Mutational series of a nanobody designed against a SnoaL-like domain protein

The target was a SnoaL-like domain protein from Mycobacteriaceae.

Target sequence: MSTPQDNANTVHRYLEFVAKGQPDEIAALYADDATVEDPVGSEVHIGRQAIRGFYGNLENVQSRTEVKTLRALGHEVAFYWTLSIGGDEGGMTMDIISVMTFNDDGRIKSMKAYWTPENITQR

Starting nanobody sequence, numbered consecutively rather than by an antibody scheme: QLQLVESGGGLVQAGGSMRLSCAASGFIFYAEMGWHRQAPGKQRELVAKISGSITDYDDSVKGRFTISRDNTKNTVYLQMNSLKVEDTAVYYCAAKQPYTPDGDPYWGQGTQVTVSS

The two are predicted to dock like this:
Amino acid sequence: MSTPQDNANTVHRYLEFVAKGQPDEIAALYADDATVEDPVGSEVHIGRQAIRGFYGNLENVQSRTEVKTLRALGHEVAFYWTLSIGGDEGGMTMDIISVMTFNDDGRIKSMKAYWTPENITQR
Amino acid sequence: QLQLVESGGGLVQAGGSMRLSCAASGFIFYAEMGWHRQAPGKQRELVAKISGSITDYDDSVKGRFTISRDNTKNTVYLQMNSLKVEDTAVYYCAAKQPYTPDGDPYWGQGTQVTVSS
Repeated sequence: MSTPQDNANTVHRYLEFVAKGQPDEIAALYADDATVEDPVGSEVHIGRQAIRGFYGNLENVQSRTEVKTLRALGHEVAFYWTLSIGGDEGGMTMDIISVMTFNDDGRIKSMKAYWTPENITQR
Repeated sequence: QLQLVESGGGLVQAGGSMRLSCAASGFIFYAEMGWHRQAPGKQRELVAKISGSITDYDDSVKGRFTISRDNTKNTVYLQMNSLKVEDTAVYYCAAKQPYTPDGDPYWGQGTQVTVSS
């Protein structure tokens, strides 16, 4: 049975794969029937194959991820984090609040990301 | 703000190939990108779209056209093979944000593709 600490560790692994632009590794963290809504209000991606397709947006893009606040309780993790893409000029930073839920086996069951264009800062 | 610049159009003989490029001025990796075309006197129609790794094509171009993107260059491509005279049109790059209440895309200026027999 996955613990809150196990789930928090999975979030950190997720963010490492995001930073390296590794969508196959990201998708492998999700359950077969998982869902991704990113951002909330957009189309929901259902199942690992659709989720892998969505994360293709990150493929081979190097970024930096930083957790600002994280709370792991029960089978859920809520976290506030930043994603920075690009170098000194022409880059951007997104401020994101995310909530993941987890199955007993430690795979991600659902992910919702909360952001709008107002949370994007271009350098 | 977000600007899309198409290039690569021109004159080509039927049966030939051509590659269009669409460079974006901001990060668009989270957007659905697409190519549309408009022939004289016709409505603008979707040719191909890409969101993440997922692509979709109009039936008239399946097997002949390939859309792709290079996220590191913020650029989308349309490879057009086995071109036909009926592919003659102005081709427009489009970007649609993942959350927009009215759903209106950003458009490029367009690039002319002319296929001669």

All structures and binding effects described here were predicted, and none was measured.

Trial 1 introduced Pro98Ser into CDR3 of the binder, where the proline had rested against target Pro39. With this mutation, binding was predicted to improve. The serine only grazed target Asp38, Pro39 and Ser42, but binder Tyr99 now packed against Pro39, binder Tyr30 hydrogen-bonded to Asp38, and binder Thr72 met target Asn60. Removing the rigid proline may have let the surrounding residues settle more favorably. This variant became the parent sequence, the reference for subsequent mutation and comparison.

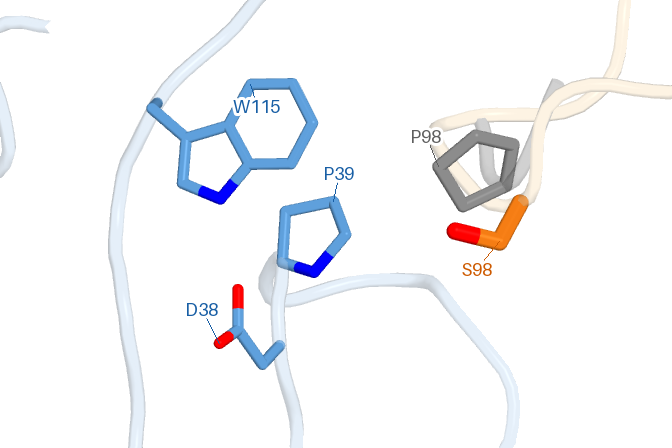
Pro98Ser, with the old side chain in gray, the new one in orange, and target Asp38, Pro39 and Trp115 in blue. Dashes in these pictures mark polar contacts in a single prediction; the text follows the consensus of the predictions, so the two can differ.

Trial 2 made Tyr99Ile in CDR3, replacing a ring that lay against target Pro39, Trp115 and Pro117. In terms of predicted binding, this was a large step backward from the parent sequence. The variant could not be placed reliably on the target, so no new contacts could be assigned. A short, branched side chain was presumably a poor substitute for a flat ring against proline and tryptophan.

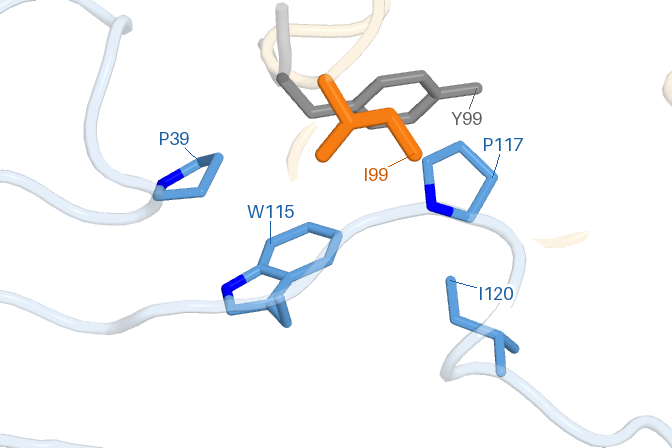
Tyr99Ile with target Pro39, Trp115, Pro117 and Ile120.

Trial 3 tested Phe27Trp in CDR1, where the phenylalanine contacted Met92, Met94 and Ile120 on the target's strands. The prediction marked this as a probably neutral change, and it was not kept. The tryptophan lay against target Ile85 and Met92, while binder Phe29 lost contact with target Leu58 and binder Tyr30 lost its hydrogen bond to target Asp38. This hydrophobic surface seemed to accommodate the larger ring by trading contacts, without net benefit.

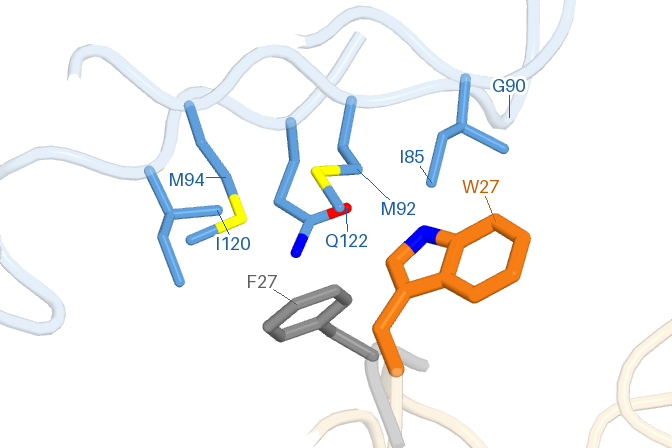
Phe27Trp with target Ile85, Met92, Met94 and Ile120.

Trial 4 introduced Tyr30Thr in CDR1. The tyrosine had hydrogen-bonded to target Asp38 and packed against it and target Phe54, Met94 and Trp115. Modeling suggested that the binder lost affinity upon this mutation. Threonine made only glancing contact with target Asn57 and Trp115. Although binder Phe27 reached Trp115, binder Tyr99 and Thr72 lost the contacts gained in trial 1. The small side chain probably left much of the ring's space unfilled.

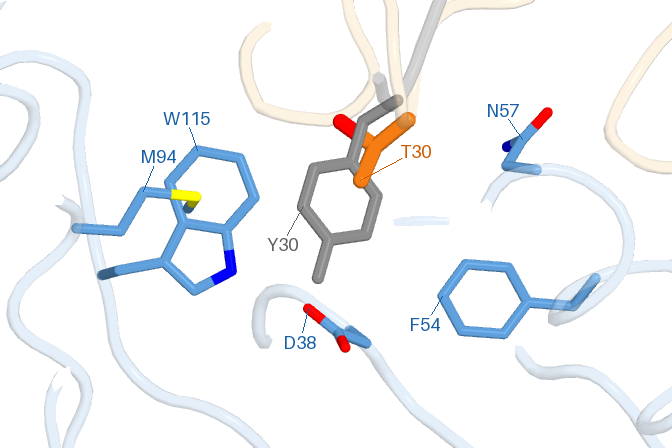
Tyr30Thr with target Asp38, Phe54, Asn57, Met94 and Trp115.

In trial 5, Tyr99Phe removed the hydroxyl from the binder ring that contacted target Pro39, Trp115 and Pro117. With phenylalanine present, the binder's hold on the target was expected to stay about the same. The ring still met Pro39 and Trp115, though no longer Pro117, suggesting that the aromatic surface mattered more than the hydroxyl. The parent sequence retained tyrosine.

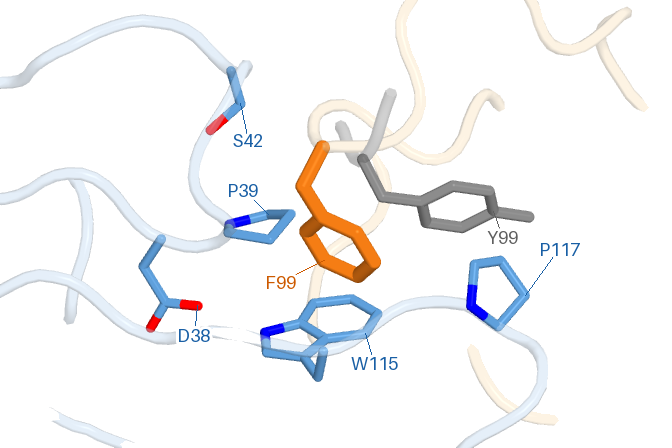
Tyr99Phe with target Pro39, Trp115 and Pro117.

Trial 6 made Ser98Arg at the CDR3 serine that lightly touched target Asp38, Pro39 and Ser42. Once arginine was introduced, binding was predicted to weaken. It brushed target Glu43 and His45 without forming a salt bridge, and the packing of binder Tyr99 on target Pro39 and binder Thr72 on target Asn60 disappeared. The long side chain may have disturbed the arrangement that serine allowed.

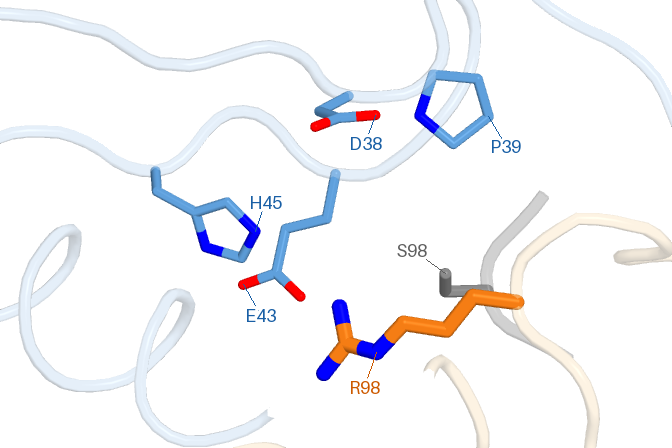
Ser98Arg with target Asp38, Pro39, Glu43 and His45.

Trial 7 tested Ser53Glu in CDR2. The serine sat against a target helix, hydrogen-bonding to Arg52 and pairing backbone to backbone with Gly53. For computed binding, the mutation was a step back from the parent sequence. Glutamate formed a salt bridge with Arg52 but came close to the like charge of target Glu59, and the backbone bond to Gly53 was lost. Repulsion and a poorer fit against the helix plausibly outweighed the new ion pair.

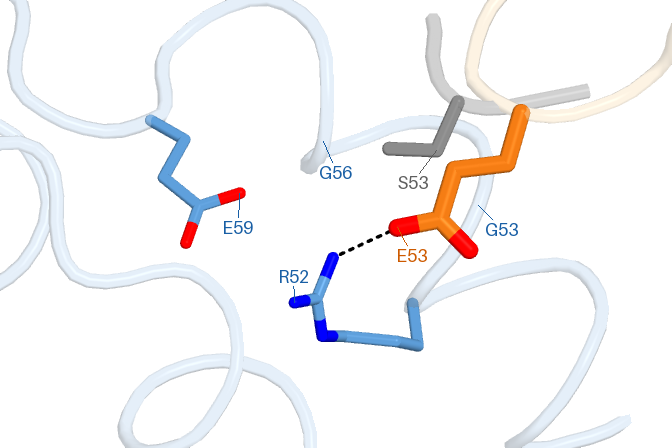
Ser53Glu with target Arg52, Gly53, Gly56 and Glu59.

In trial 8, Tyr30Lys replaced the binder ring that contacted target Asp38, Phe54, Met94 and Trp115. The variant was predicted to be a probably worse binder. Lysine formed a salt bridge with Asp38 and lay along target Phe54 and Asn57, but it no longer packed against Met94 or Trp115. Pairing charges apparently did not make up for the lost hydrophobic coverage.

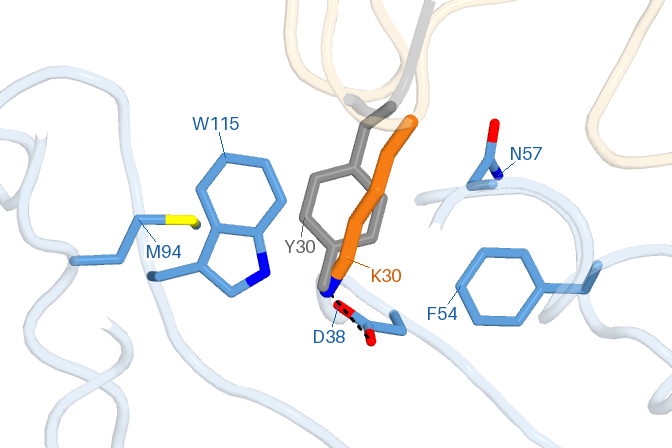
Tyr30Lys with target Asp38, Phe54, Asn57, Met94 and Trp115.

Trial 9 introduced Ser53Thr, adding a methyl group to the binder residue that hydrogen-bonded to target Arg52 and Gly53. With threonine in place, the binder's hold was expected to loosen. These hydrogen bonds gave way to marginal contact with target Arg52, Gly53, Gly56 and Glu59, and binder Asn71 lost its bond to the Gly56 backbone. Because the hydroxyl was retained, the likely difficulty was extra bulk so near the helix.

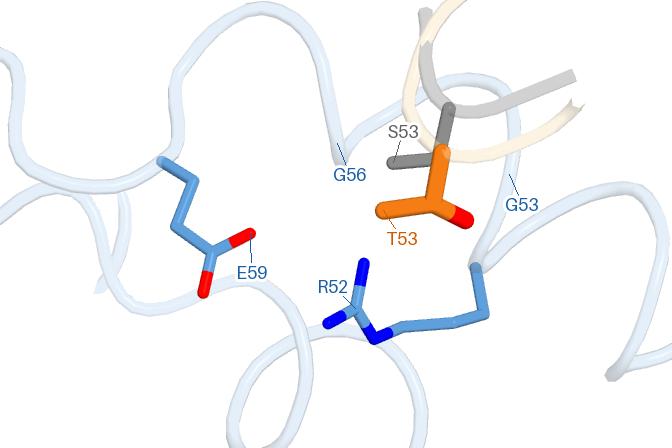
Ser53Thr with target Arg52, Gly53, Gly56 and Glu59.

Trial 10 made Tyr99Met, substituting a flexible hydrophobic chain for the binder ring beside target Pro39, Trp115 and Pro117. Modeling suggested a large loss of affinity. No dependable bound arrangement emerged for inspection. Together with the isoleucine and phenylalanine variants, this implied that hydrophobicity without a ring was insufficient here.

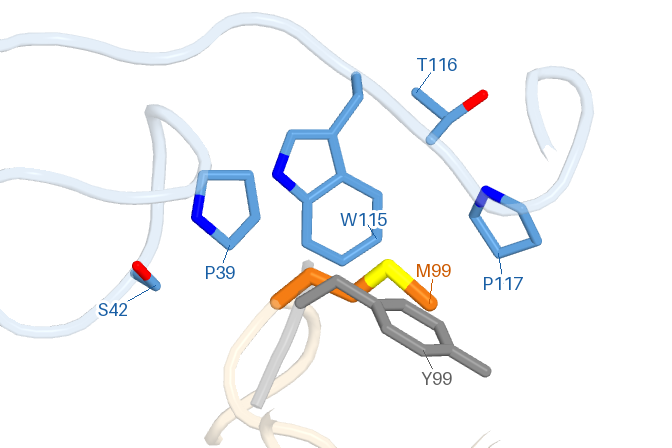
Tyr99Met with target Pro39, Trp115 and Pro117.

Trial 11 tested Tyr99Arg, placing a positive charge where the binder's tyrosine met target Pro39, Trp115 and Pro117. With arginine introduced, binding was predicted to weaken sharply. The binder's position on the target was again too uncertain to describe. Arginine can stack on tryptophan, but it apparently could not stand in for an aromatic ring on this largely nonpolar patch.

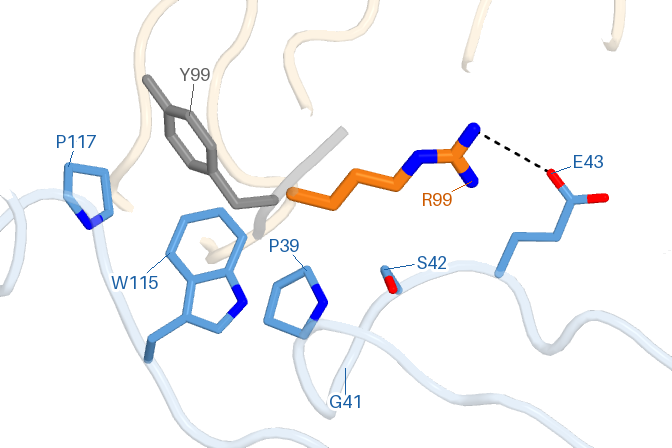
Tyr99Arg with target Pro39, Glu43, Trp115 and Pro117.

Trial 12 introduced Tyr30Arg at the CDR1 tyrosine that engaged target Asp38, Phe54, Met94 and Trp115. In predicted binding, the variant fell behind the parent sequence. Arginine formed a salt bridge with Asp38 and kept contact with Phe54, while binder Phe29 gained contact with target Met92. Like threonine and lysine, however, it did not pack against Met94 or Trp115, which again pointed to the value of the ring.

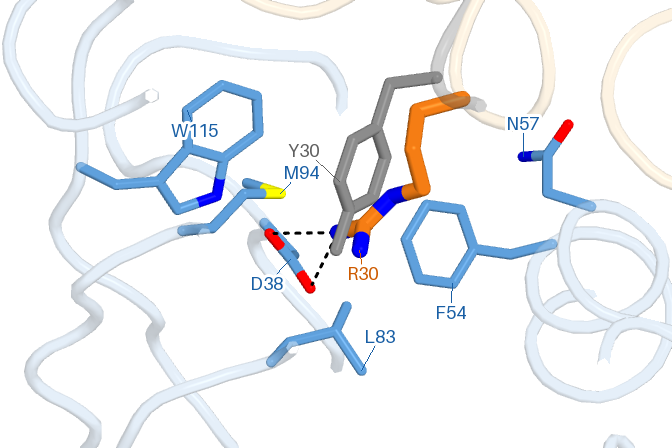
Tyr30Arg with target Asp38, Phe54, Met94 and Trp115.

Trial 13 made Phe29Leu in CDR1, where the phenylalanine contacted target Asn57, Leu58, Leu83 and Ile85. The prediction marked the variant as probably a better binder. Leucine itself packed only against Leu58, but binder Phe27 reached target Trp115, and binder Tyr30 gained contact with Asn57 and Leu58. Tyr30 also gave up its hydrogen bond and packing with target Asp38, and binder Arg69 lost its bond to Asn57. The smaller residue may have let the neighboring rings seat better. Phe29Leu joined Pro98Ser in the parent sequence.

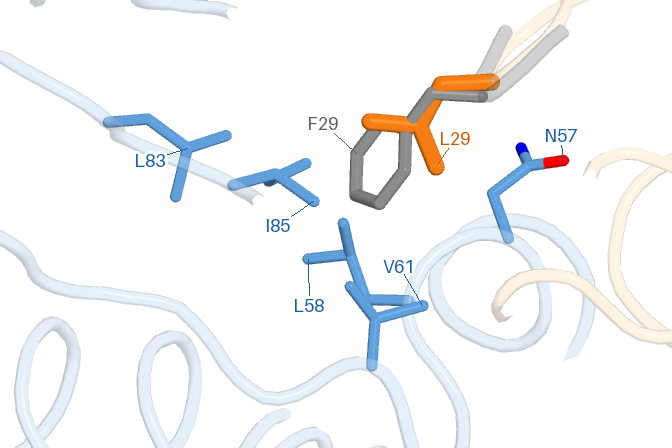
Phe29Leu with target Asn57, Leu58, Leu83 and Ile85.

Trial 14 tested Ser53Arg at the CDR2 serine bonded to target Arg52 and the Gly53 backbone. Modeling indicated that the binder lost affinity. Arginine reached target Asp24 to form a salt bridge, but it lay against the similarly charged Arg52 and lacked the serine's hydrogen bonds. Binder Phe27 and Tyr30 also lost the packing gained in trial 13, although Tyr30 recovered its bond to target Asp38. Since neither charge helped, size seemed a likely constraint at this position.

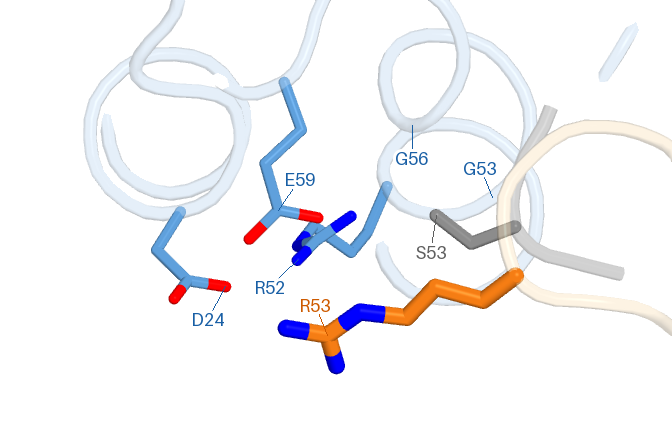
Ser53Arg with target Asp24, Arg52 and Gly53.

Trial 15 introduced Ile54Phe in CDR2, where the isoleucine rested on target Gly53. With this mutation present, the binder's hold was expected to remain much the same. The new ring kept that contact and extended to target Ala50, but the added surface apparently contributed little. Isoleucine stayed in the parent sequence.

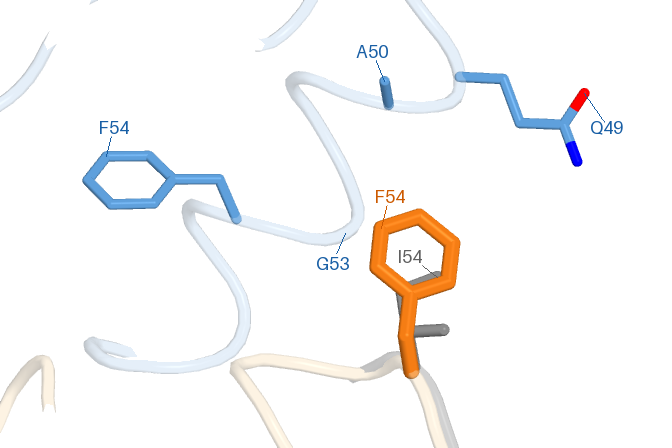
Binder Ile54Phe with target Gln49, Ala50, Gly53 and Phe54.

Trial 16 made Met33Leu at a CDR1 residue that had no consistent contact with the target. With leucine introduced, binding was predicted to improve. Leucine likewise made no lasting contact, but in the binder's framework Arg69 regained its hydrogen bond to target Asn57 and Asn71 gained one to the backbone of target Gly56. The effect was presumably indirect, perhaps through altered packing within the nanobody. Met33Leu was carried into the parent sequence.

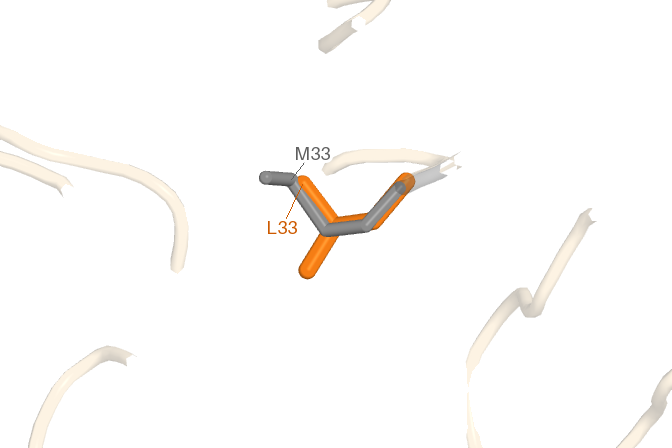
Met33Leu, with no target residue near enough to be drawn.

Trial 17 tested Ser53His, replacing the binder serine that hydrogen-bonded to target Arg52 and Gly53 and now also packed against Gly53. In terms of predicted binding, this was a large step backward. Histidine preserved the hydrogen bonds, added one to target Glu59, and packed against target Gly56 and Glu59, so the contacts did not explain the result. An unseen cost of fitting a larger residue beside the helix would be consistent with the other substitutions here.

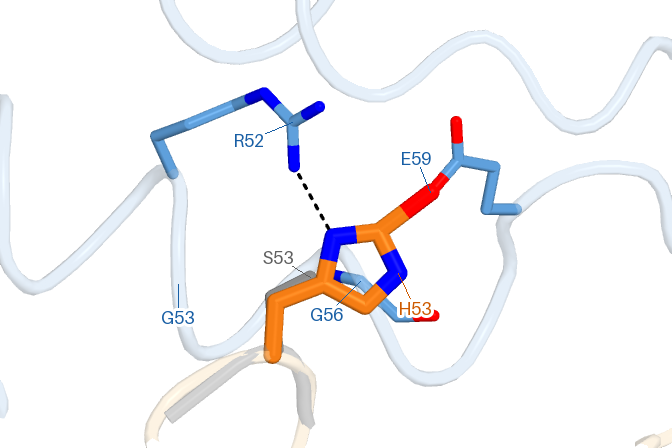
Ser53His with target Arg52, Gly53, Gly56 and Glu59.

Trial 18 introduced Pro101His in CDR3, where the proline only skimmed target Gly41. The variant was computed to be a probably worse binder. Histidine hydrogen-bonded to the Gly41 backbone and lay against target Ser42, gains that did not account for the outcome. The proline may have been more useful for shaping the binder's loop than for touching the target.

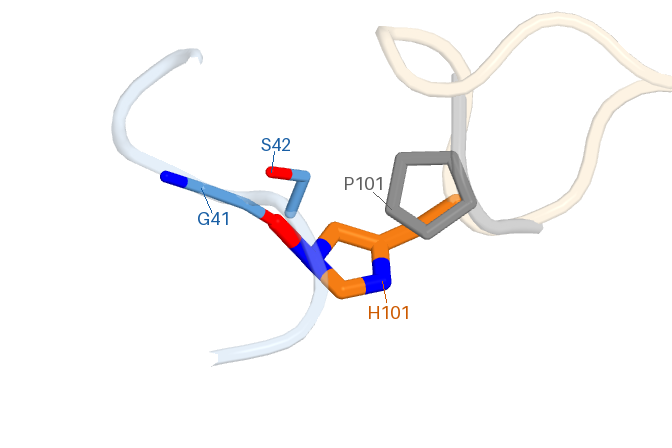
Pro101His with target Gly41 and Ser42.

In trial 19, Pro101Asn placed a smaller polar residue at the same binder position, in slight contact with target Gly41. With asparagine present, the binder's hold was expected to loosen. Contact with Gly41 remained marginal and offered no explanation. As with histidine, loss of the proline's backbone restraint was a plausible cause.

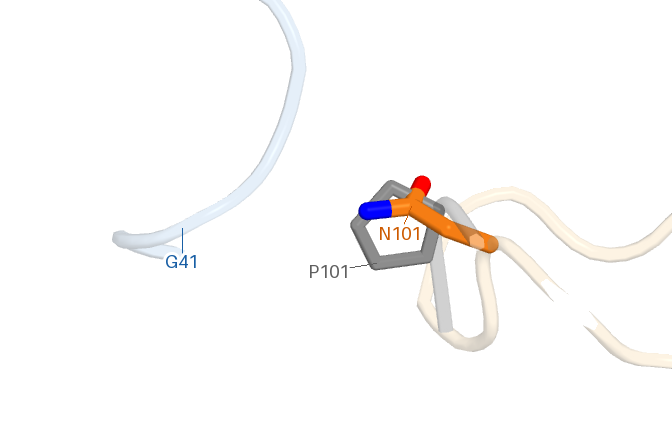
Pro101Asn with target Gly41.

The best design of the series combined Phe29Leu, Met33Leu and Pro98Ser. It was predicted to bind far better than the starting nanobody, and its interface was modeled with moderate confidence.

Final nanobody sequence: QLQLVESGGGLVQAGGSMRLSCAASGFILYAELGWHRQAPGKQRELVAKISGSITDYDDSVKGRFTISRDNTKNTVYLQMNSLKVEDTAVYYCAAKQSYTPDGDPYWGQGTQVTVSS

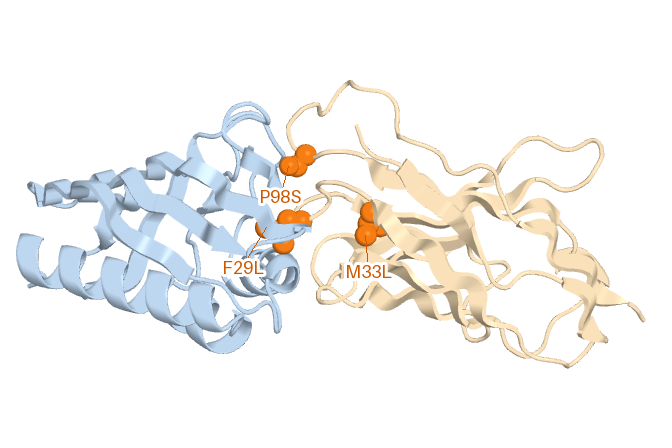
The whole final complex, with the target in pale blue, the binder in pale orange, and side chains that differ from the start as orange spheres.

Overall, the predictions favored a binder that laid aromatic rings on the target's hydrophobic surface around Trp115. Binder Phe27 covered target Met92, Met94, Trp115 and Ile120, and tryptophan was tolerated in its place. Binder Tyr30 spanned target Phe54, Asn57, Leu58, Met94 and Trp115, and its packing seemed to matter more than a polar link to target Asp38. Binder position 99, against target Trp115 and Pro117, accepted only tyrosine or phenylalanine among the residues tried. Beside these rings, leucine was preferred to phenylalanine at binder position 29, where it finally met target Leu58 and Ile85.

Along the target helix, the predictions favored a close, hydrogen-bonded approach. Binder Ser53 engaged target Arg52 and Gly53, binder Gly52, Arg69 and Asn71 bonded to target Asn57, and binder position 54 accepted isoleucine or phenylalanine. Binder Leu33, Ser98 and Pro101 were preferred despite little or no direct contact, probably because they helped position other residues. The binder changes to avoid were removing the ring at position 30 or 99, enlarging Ser53, replacing Pro101, and introducing the charged side chains tested at positions 30, 53, 98 and 99, even where a salt bridge could form.